Scientist: The target is a putative eukaryotic tRNA (cytidine(32)/guanosine(34)-2'-O)-methyltransferase: MVKDKRDIYYRKAKEEGWRARSAYKLLQVDEEFDIFTGVTRAVDLCAAPGSWSQVLQRKLYYPAQERIKNGASDAEPIIVAVDLQEMAPLEGVIEIQGDITSTKTSDEIINYFHGEKANLVVCDGAPDVTGMHDIDEYIQQQLILAALNITTHVLQEGGTFVAKIFRGRNVSLLFSQLSVFFEEVYCTKPISSRSSSIESFVVCKNFRLPTNYQPTMIQPLIKQSDQLEGHNRLVVPFLASGDLSGFDE

The starting minibinder is: MGEINVAGYTLEFKEPDELTFLEIILLAFAIGIILIKERKQNGEEPEIDEILQEIFDLMKEAGINLSKKQKEKIKEYFEKQFKFLLRI

Co-folded model of the target and the binder:
Amino acid sequence: MVKDKRDIYYRKAKEEGWRARSAYKLLQVDEEFDIFTGVTRAVDLCAAPGSWSQVLQRKLYYPAQERIKNGASDAEPIIVAVDLQEMAPLEGVIEIQGDITSTKTSDEIINYFHGEKANLVVCDGAPDVTGMHDIDEYIQQQLILAALNITTHVLQEGGTFVAKIFRGRNVSLLFSQLSVFFEEVYCTKPISSRSSSIESFVVCKNFRLPTNYQPTMIQPLIKQSDQLEGHNRLVVPFLASGDLSGFDE
Amino acid sequence: MGEINVAGYTLEFKEPDELTFLEIILLAFAIGIILIKERKQNGEEPEIDEILQEIFDLMKEAGINLSKKQKEKIKEYFEKQFKFLLRI
């Protein structure tokens, strides 16, 4: 049967108390890229039902609580989960029910961080798969560009961004867009992912704003898309932020 | 070149008779995403049937003539993704 990996991790998730088996994908990303060391402020975008927030809780919150209990003067880590959907509460995780394309949401995140910015932003959101890979990739890229846009507001320089992608025809354009903001862009497919799936994850390290870039929730992140090849630029790069001025040309 | 103006945005694409059906579907999603964002910015609840009708009207105005079967297929794909699109 071609479902052995899914069946194994589905049962493990129930046994270990994860809300979804996608928790193992983030754990495996951490095993490969070491994304949690030094993180005290983290954001989980599109967090519902909360499995990646559980990973952050177990990797950041509980270890810090134990160190503080043992006399360390560590700052308590702050974990903020954002989704339009409600999710069941998690100890040590702040839930914002909000729209990731809204400045209200980015302001709330910064307020919970006491004016500081996040060290880590993660996003495991994805559409229901249609089976038409071009459509699935397009819709996922819209999410990733929206996630990137709010990330430019809330992620500190030097910070890390991790997100689910669908690797398809236009993945090189997405990597080019990410490289505008991150010195290192990696792509990985965790062992727990099905081999037949176009699902992969980007791990983007060492965030920095380009010279003269001013983050806005409306302004397109993709002015550089006019410099990219490909006729699939018709609509995809210009729609992520709701400002299509670059699309006019 | 084709052009659609929606909610203050301008979408450019190749000549309508040169669009593949896949490109038409992607254009429909682009229009729909803009319309969803417009409703949310105005404090309105996005309603799928209204958004689909506006997508089809805008495409017709731009010279993109859709058969009944093509409209049904676009509707099928858009309905499947609508809840997700509300989240972004």

Colleague: All structures and binding changes here are computed predictions, not experimental observations.

Scientist: What does K80Q do? In the binder's third helix, K80 only grazes target D128, V129 and T130.

Colleague: It is predicted to be tolerated, and the starting design remains our template, the best so far. Glutamine brushes target V129 and T130, while binder Y9 gains backbone hydrogen bonds to target L221 and I222. The charge seems dispensable.

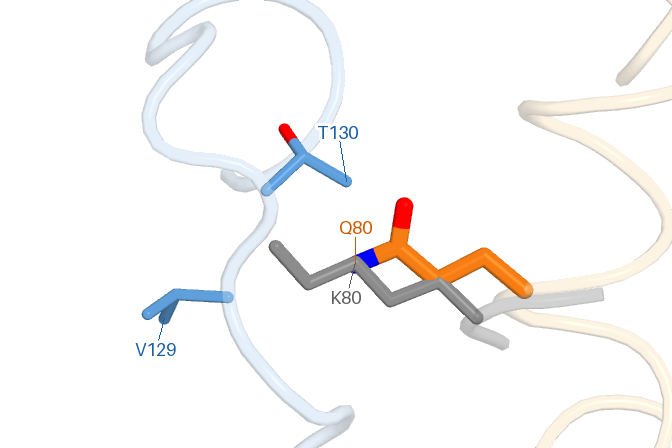
K80Q beside target V129 and T130, with the old side chain gray, the new one orange and target residues blue. Only one of the repeated predictions is pictured each time, with dashes for its possible hydrogen bonds; the text follows the consensus of the predictions, so the two can differ.

Scientist: Further along that helix, F84 rests against target A126, P127, I139 and L143. What about F84I?

Colleague: Predicted binding is about the same, so the template stays. Isoleucine reaches only target A126 and P127, suggesting that the ring's extra contacts add little.

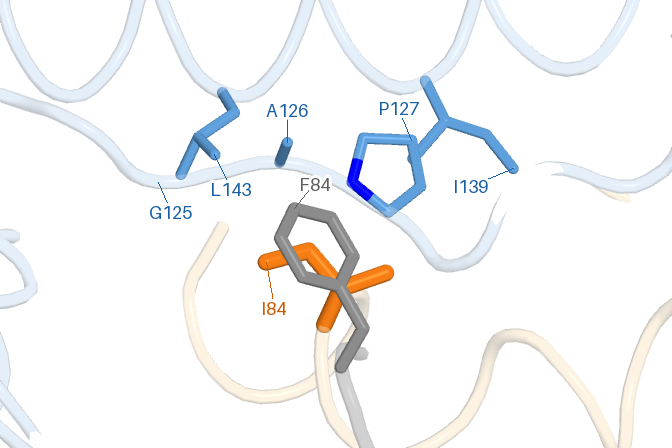
F84I with target A126, P127, I139 and L143.

Scientist: And R87Y? Near that helix's end, R87 forms a salt bridge with target D83 and lies against L84.

Colleague: This candidate is predicted to bind far better and becomes the template. The binder shifts, with tyrosine fitting against target C46, D83 and L84 and hydrogen bonding to D83 and Q85. A rigid ring with a polar tip probably suits this mixed surface better than a flexible, charged chain.

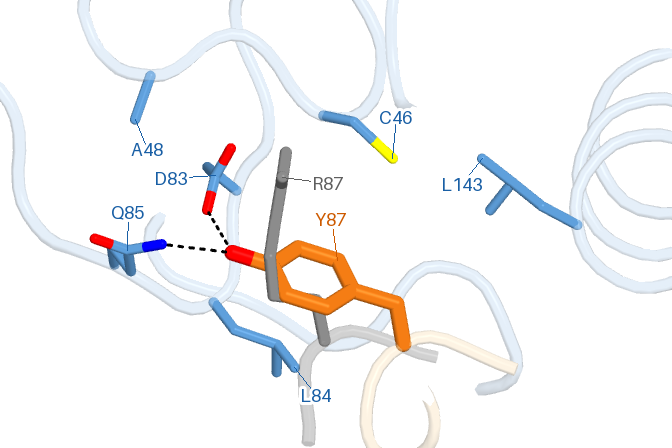
R87Y with target C46, D83, L84 and Q85.

Scientist: With Y87 in place, binder F84 still meets target A126, P127, I139 and L143. How does F84T fare?

Colleague: It is predicted to boost binding and is carried forward. Threonine keeps only target P127, but binder I33, Y77 and K80 gain contact with target Q142, I135 and D128, respectively. A smaller residue may let the helices settle against the target. Isoleucine gave no such gain, though on a different template.

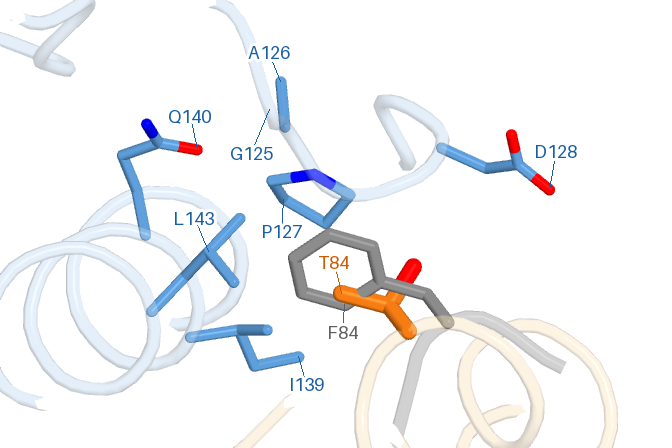
F84T with target A126, P127, I139 and L143.

Scientist: In the binder's second strand, T10 skims target A240 and S241. Does T10Q matter?

Colleague: The mutation is predicted to be neutral and is not kept. Glutamine finds no lasting partner, as befits a peripheral position.

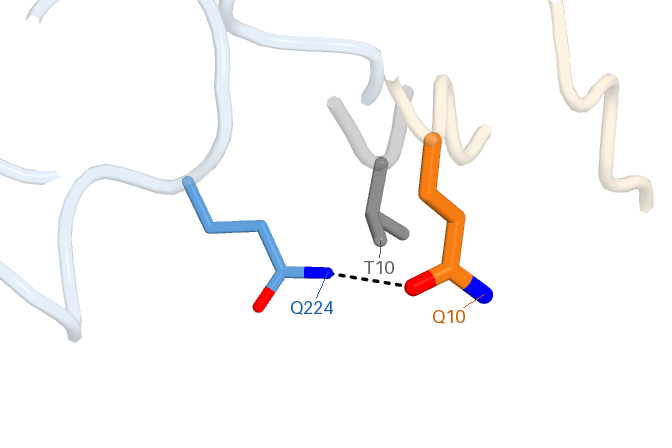
T10Q near target Q224.

Scientist: Its neighbour Y9 contacts target L221, I222 and A240, hydrogen bonding to the backbone of the first two. What happens with Y9S?

Colleague: The prediction is that it is tolerated, leaving the template unchanged. Serine retains only contact with target I222, but binder I34 and Q41 now reach target I222 and L221, which may compensate.

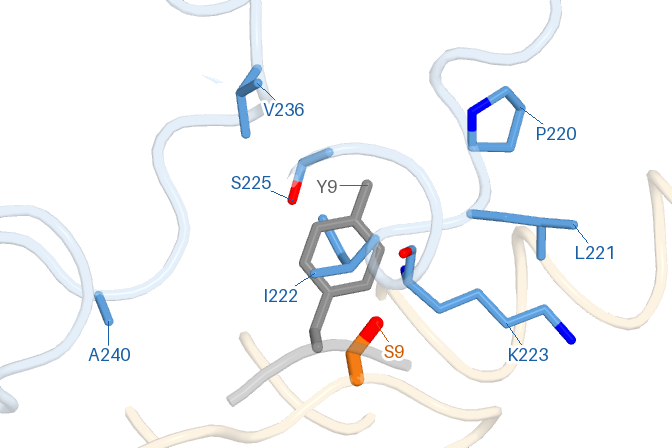
Y9S with target L221, I222 and A240.

Scientist: What of Y77M? This third-helix tyrosine sits against target T130, M132 and I135.

Colleague: Little change in binding is predicted, and Y77 stays. Methionine still covers target M132 and I135, so the ring appears unnecessary.

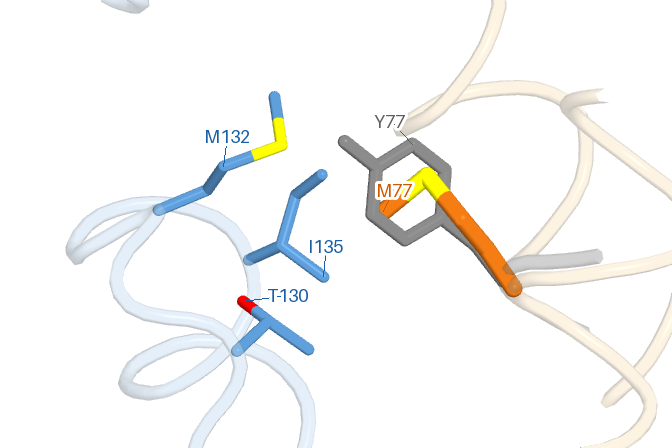
Y77M with target T130, M132 and I135.

Scientist: In the binder's first helix, E38 just brushes target I222. How about E38W?

Colleague: That is predicted to be damaging, so it is dropped. Tryptophan adds packing against target L221 and I222, and those contacts don't explain the loss.

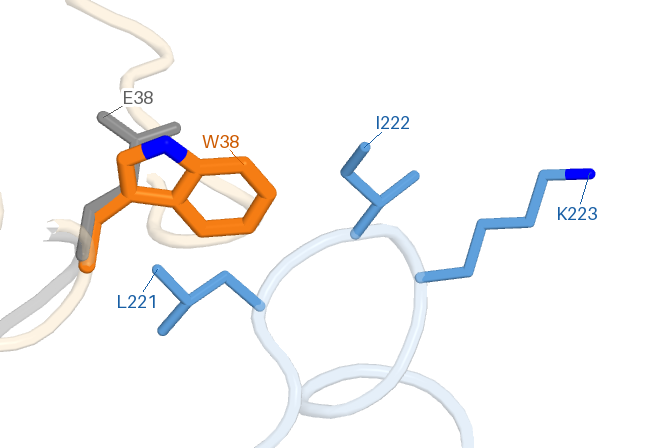
E38W with target L221, I222 and K223.

Scientist: Binder K80 now lies along target D128 and T130. What does K80Y do?

Colleague: The candidate is predicted to bind worse and is set aside. Tyrosine meets the same residues, but binder Y77 loses target T130 and binder Y9 loses packing with target L221. Since uncharged glutamine was tolerated earlier, bulk is a likelier cause than lost charge.

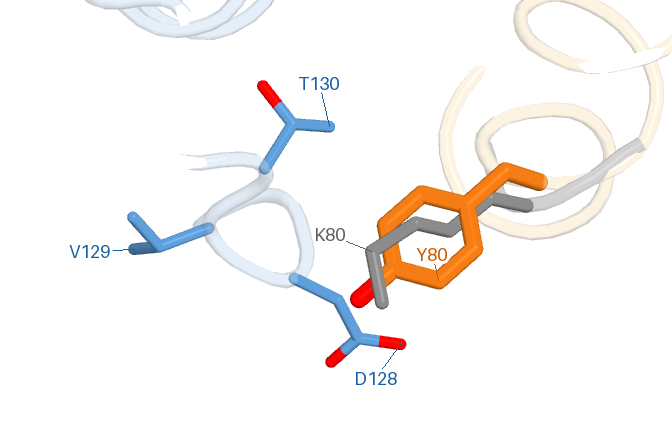
K80Y with target D128, V129 and T130.

Scientist: And Y9F, at the tyrosine that hydrogen bonds to the backbone of target L221 and I222?

Colleague: It is predicted to bind about equally well, so the template holds. Phenylalanine touches target L221 and S225 without those hydrogen bonds. As with serine, they seem optional.

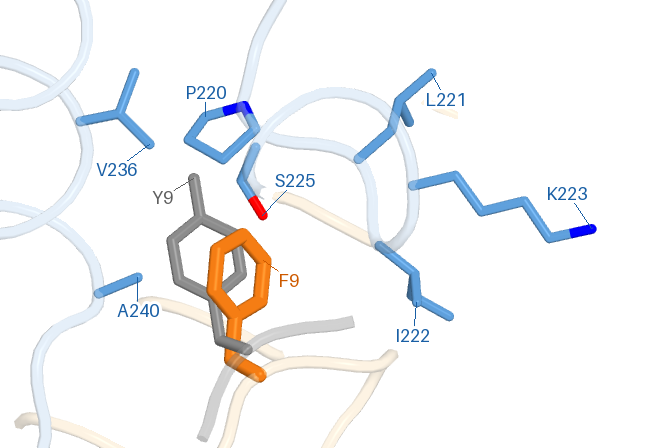
Y9F with target L221, I222, S225 and A240.

Scientist: On the first helix, binder K37 leans on target L239. What follows from K37Q?

Colleague: No real change is predicted, and lysine stays. Glutamine makes no consistent contact, so the touch on target L239 probably contributes little.

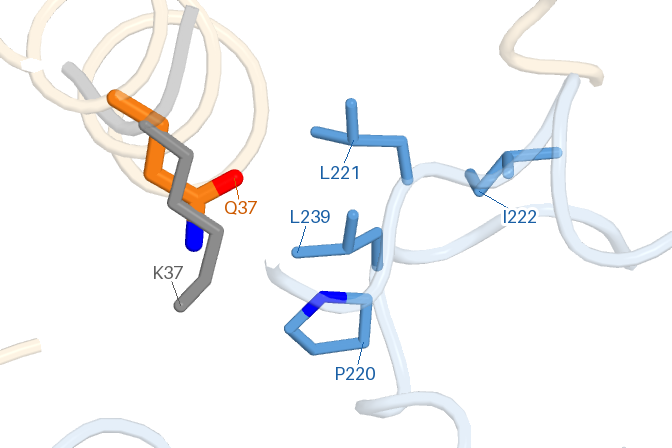
K37Q with target L221, I222 and L239.

Scientist: In the same helix, A30 scarcely reaches target Y138 and L239. What about A30F?

Colleague: It is predicted to diminish binding and is not kept. The ring meets target Y138, G242, L244 and F247, but binder L26 and F29 lose target Y138, and binder L22 loses target I135. It may wedge apart surfaces that already fit.

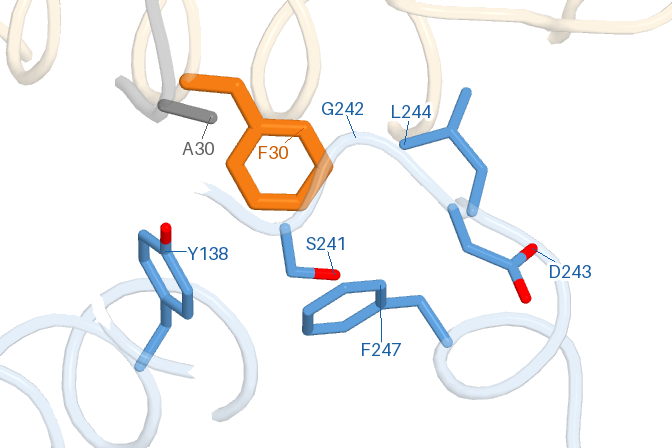
A30F with target Y138, G242, L244 and F247.

Scientist: How does K37E fare, reversing the charge of the lysine beside target L239?

Colleague: Worse binding is predicted, so the template stands. The binder repositions, glutamate meets target Q219, and binder Y9 and L26 lose packing with target L221 and F247. Given glutamine's neutrality, the added negative charge is the likely problem, although the contacts show no repelling partner.

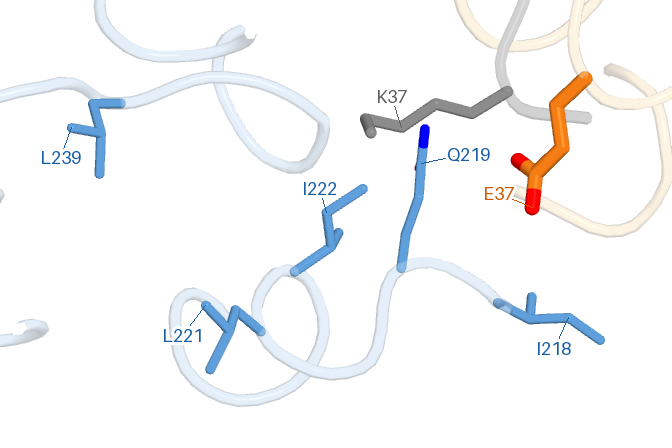
K37E with target Q219, L221 and L239.

Scientist: And Y77I, at the tyrosine covering target T130, M132 and I135?

Colleague: This mutation is predicted to be tolerated, without replacing the template. Isoleucine only skims target T130 and M132, suggesting that close packing here is not essential.

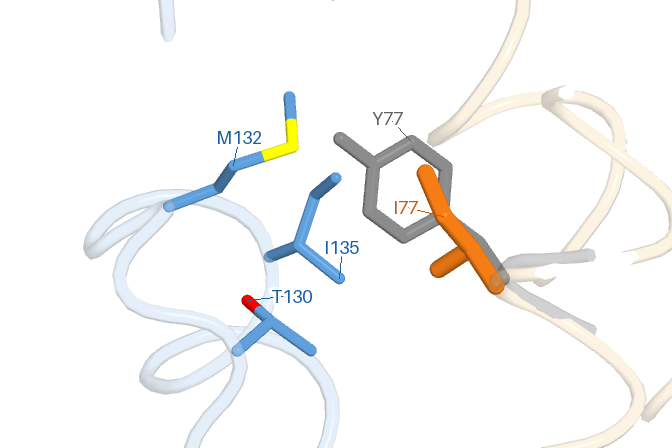
Y77I with target T130, M132 and I135.

Scientist: In the third helix, binder Q81 hydrogen bonds to the backbone of target D128 and contacts I139. What does Q81G do?

Colleague: It is predicted to be advantageous and joins the template. Glycine makes only glancing contact with target V129, T130 and I139, while binder L22, K80 and T84 lose target I135, D128 and P127, respectively. These contacts don't explain the gain; perhaps glutamine crowded the target loop.

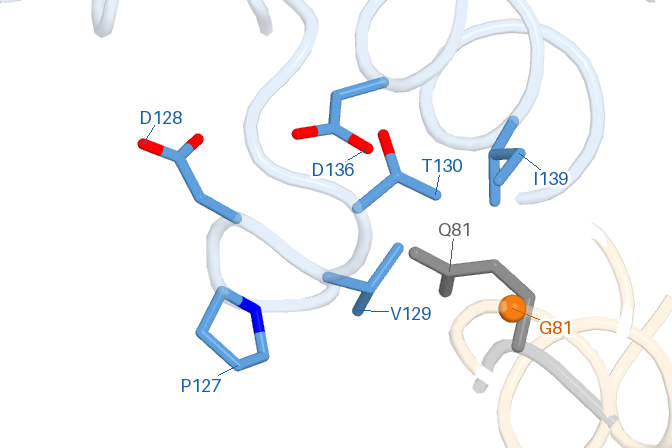
Q81G with target D128, V129, T130 and I139.

Scientist: On this template, binder K37 has no stable target partner. What does K37Q do here?

Colleague: Again it is predicted to be neutral and is left out. Glutamine finds no partner either, which probably explains the indifference.

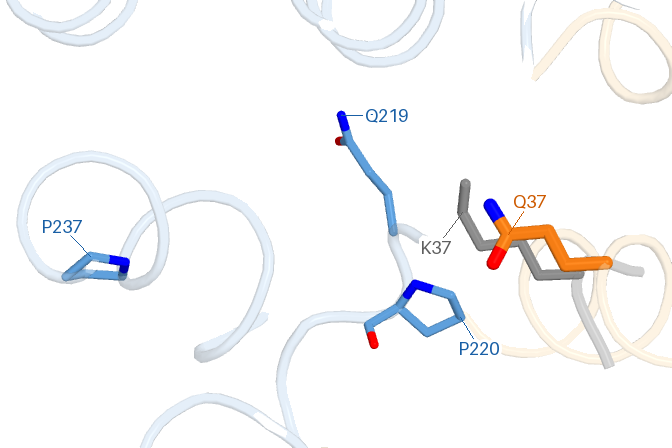
K37Q near target Q219, P220 and P237.

Scientist: Early in the first helix, binder L22 rests against target D134 and D248. How about L22K?

Colleague: The candidate is predicted to bind worse, so leucine stays. Lysine forms a salt bridge with target D134 and touches M132, but the binder moves and its F29 loses target Y138. The new charge pair may not repay the disturbed hydrophobic packing.

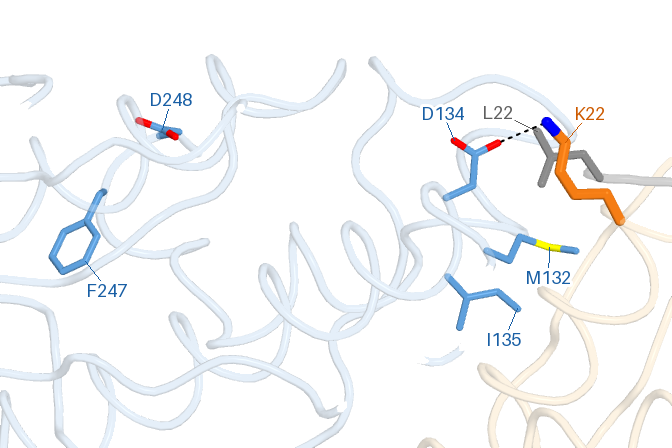
L22K with target M132, D134 and D248.

Scientist: Which design comes out best overall?

Colleague: The one carrying R87Y, F84T and Q81G. It is predicted to bind far better than the start, with a confidently modelled interface: MGEINVAGYTLEFKEPDELTFLEIILLAFAIGIILIKERKQNGEEPEIDEILQEIFDLMKEAGINLSKKQKEKIKEYFEKGFKTLLYI

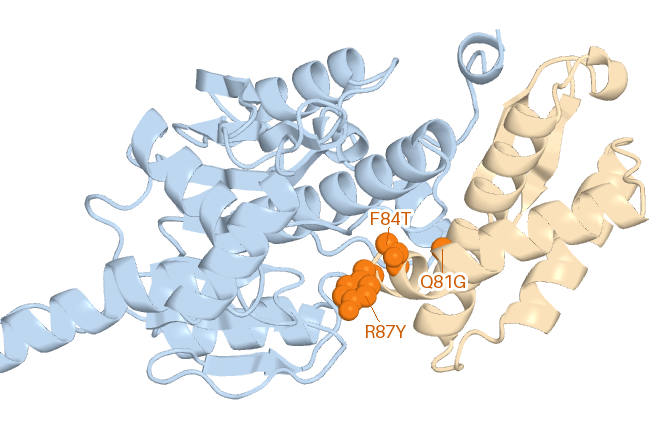
The final complex, with the target pale blue, the binder pale orange and the side chains that differ from the start as orange spheres.

Scientist: So what does this target want from a binder?

Colleague: The predictions most clearly favor tyrosine at binder position 87, lying against target C46 and L84 and hydrogen bonding to D83. They also favor small residues near the target loop from A126 to T130: threonine at binder position 84 and glycine at 81.

The modelled core is hydrophobic. Binder I25, L26, F29 and I33 cover the target helix bearing I135, Y138, I139 and Q142, while binder L85 and I88 meet target I139, Q142 and L143. Binder K40 adds a salt bridge to target D99. None of these positions was mutated, so their importance is inferred from the structure.

Binder positions 9, 10 and 77 tolerate the substitutions tried. The predictions favor keeping leucine over lysine at 22, and avoiding large aromatics at 30, 38 and 80 and negative charge at 37. Here, a side chain's new contacts seem to matter less than how well the whole interface fits around it.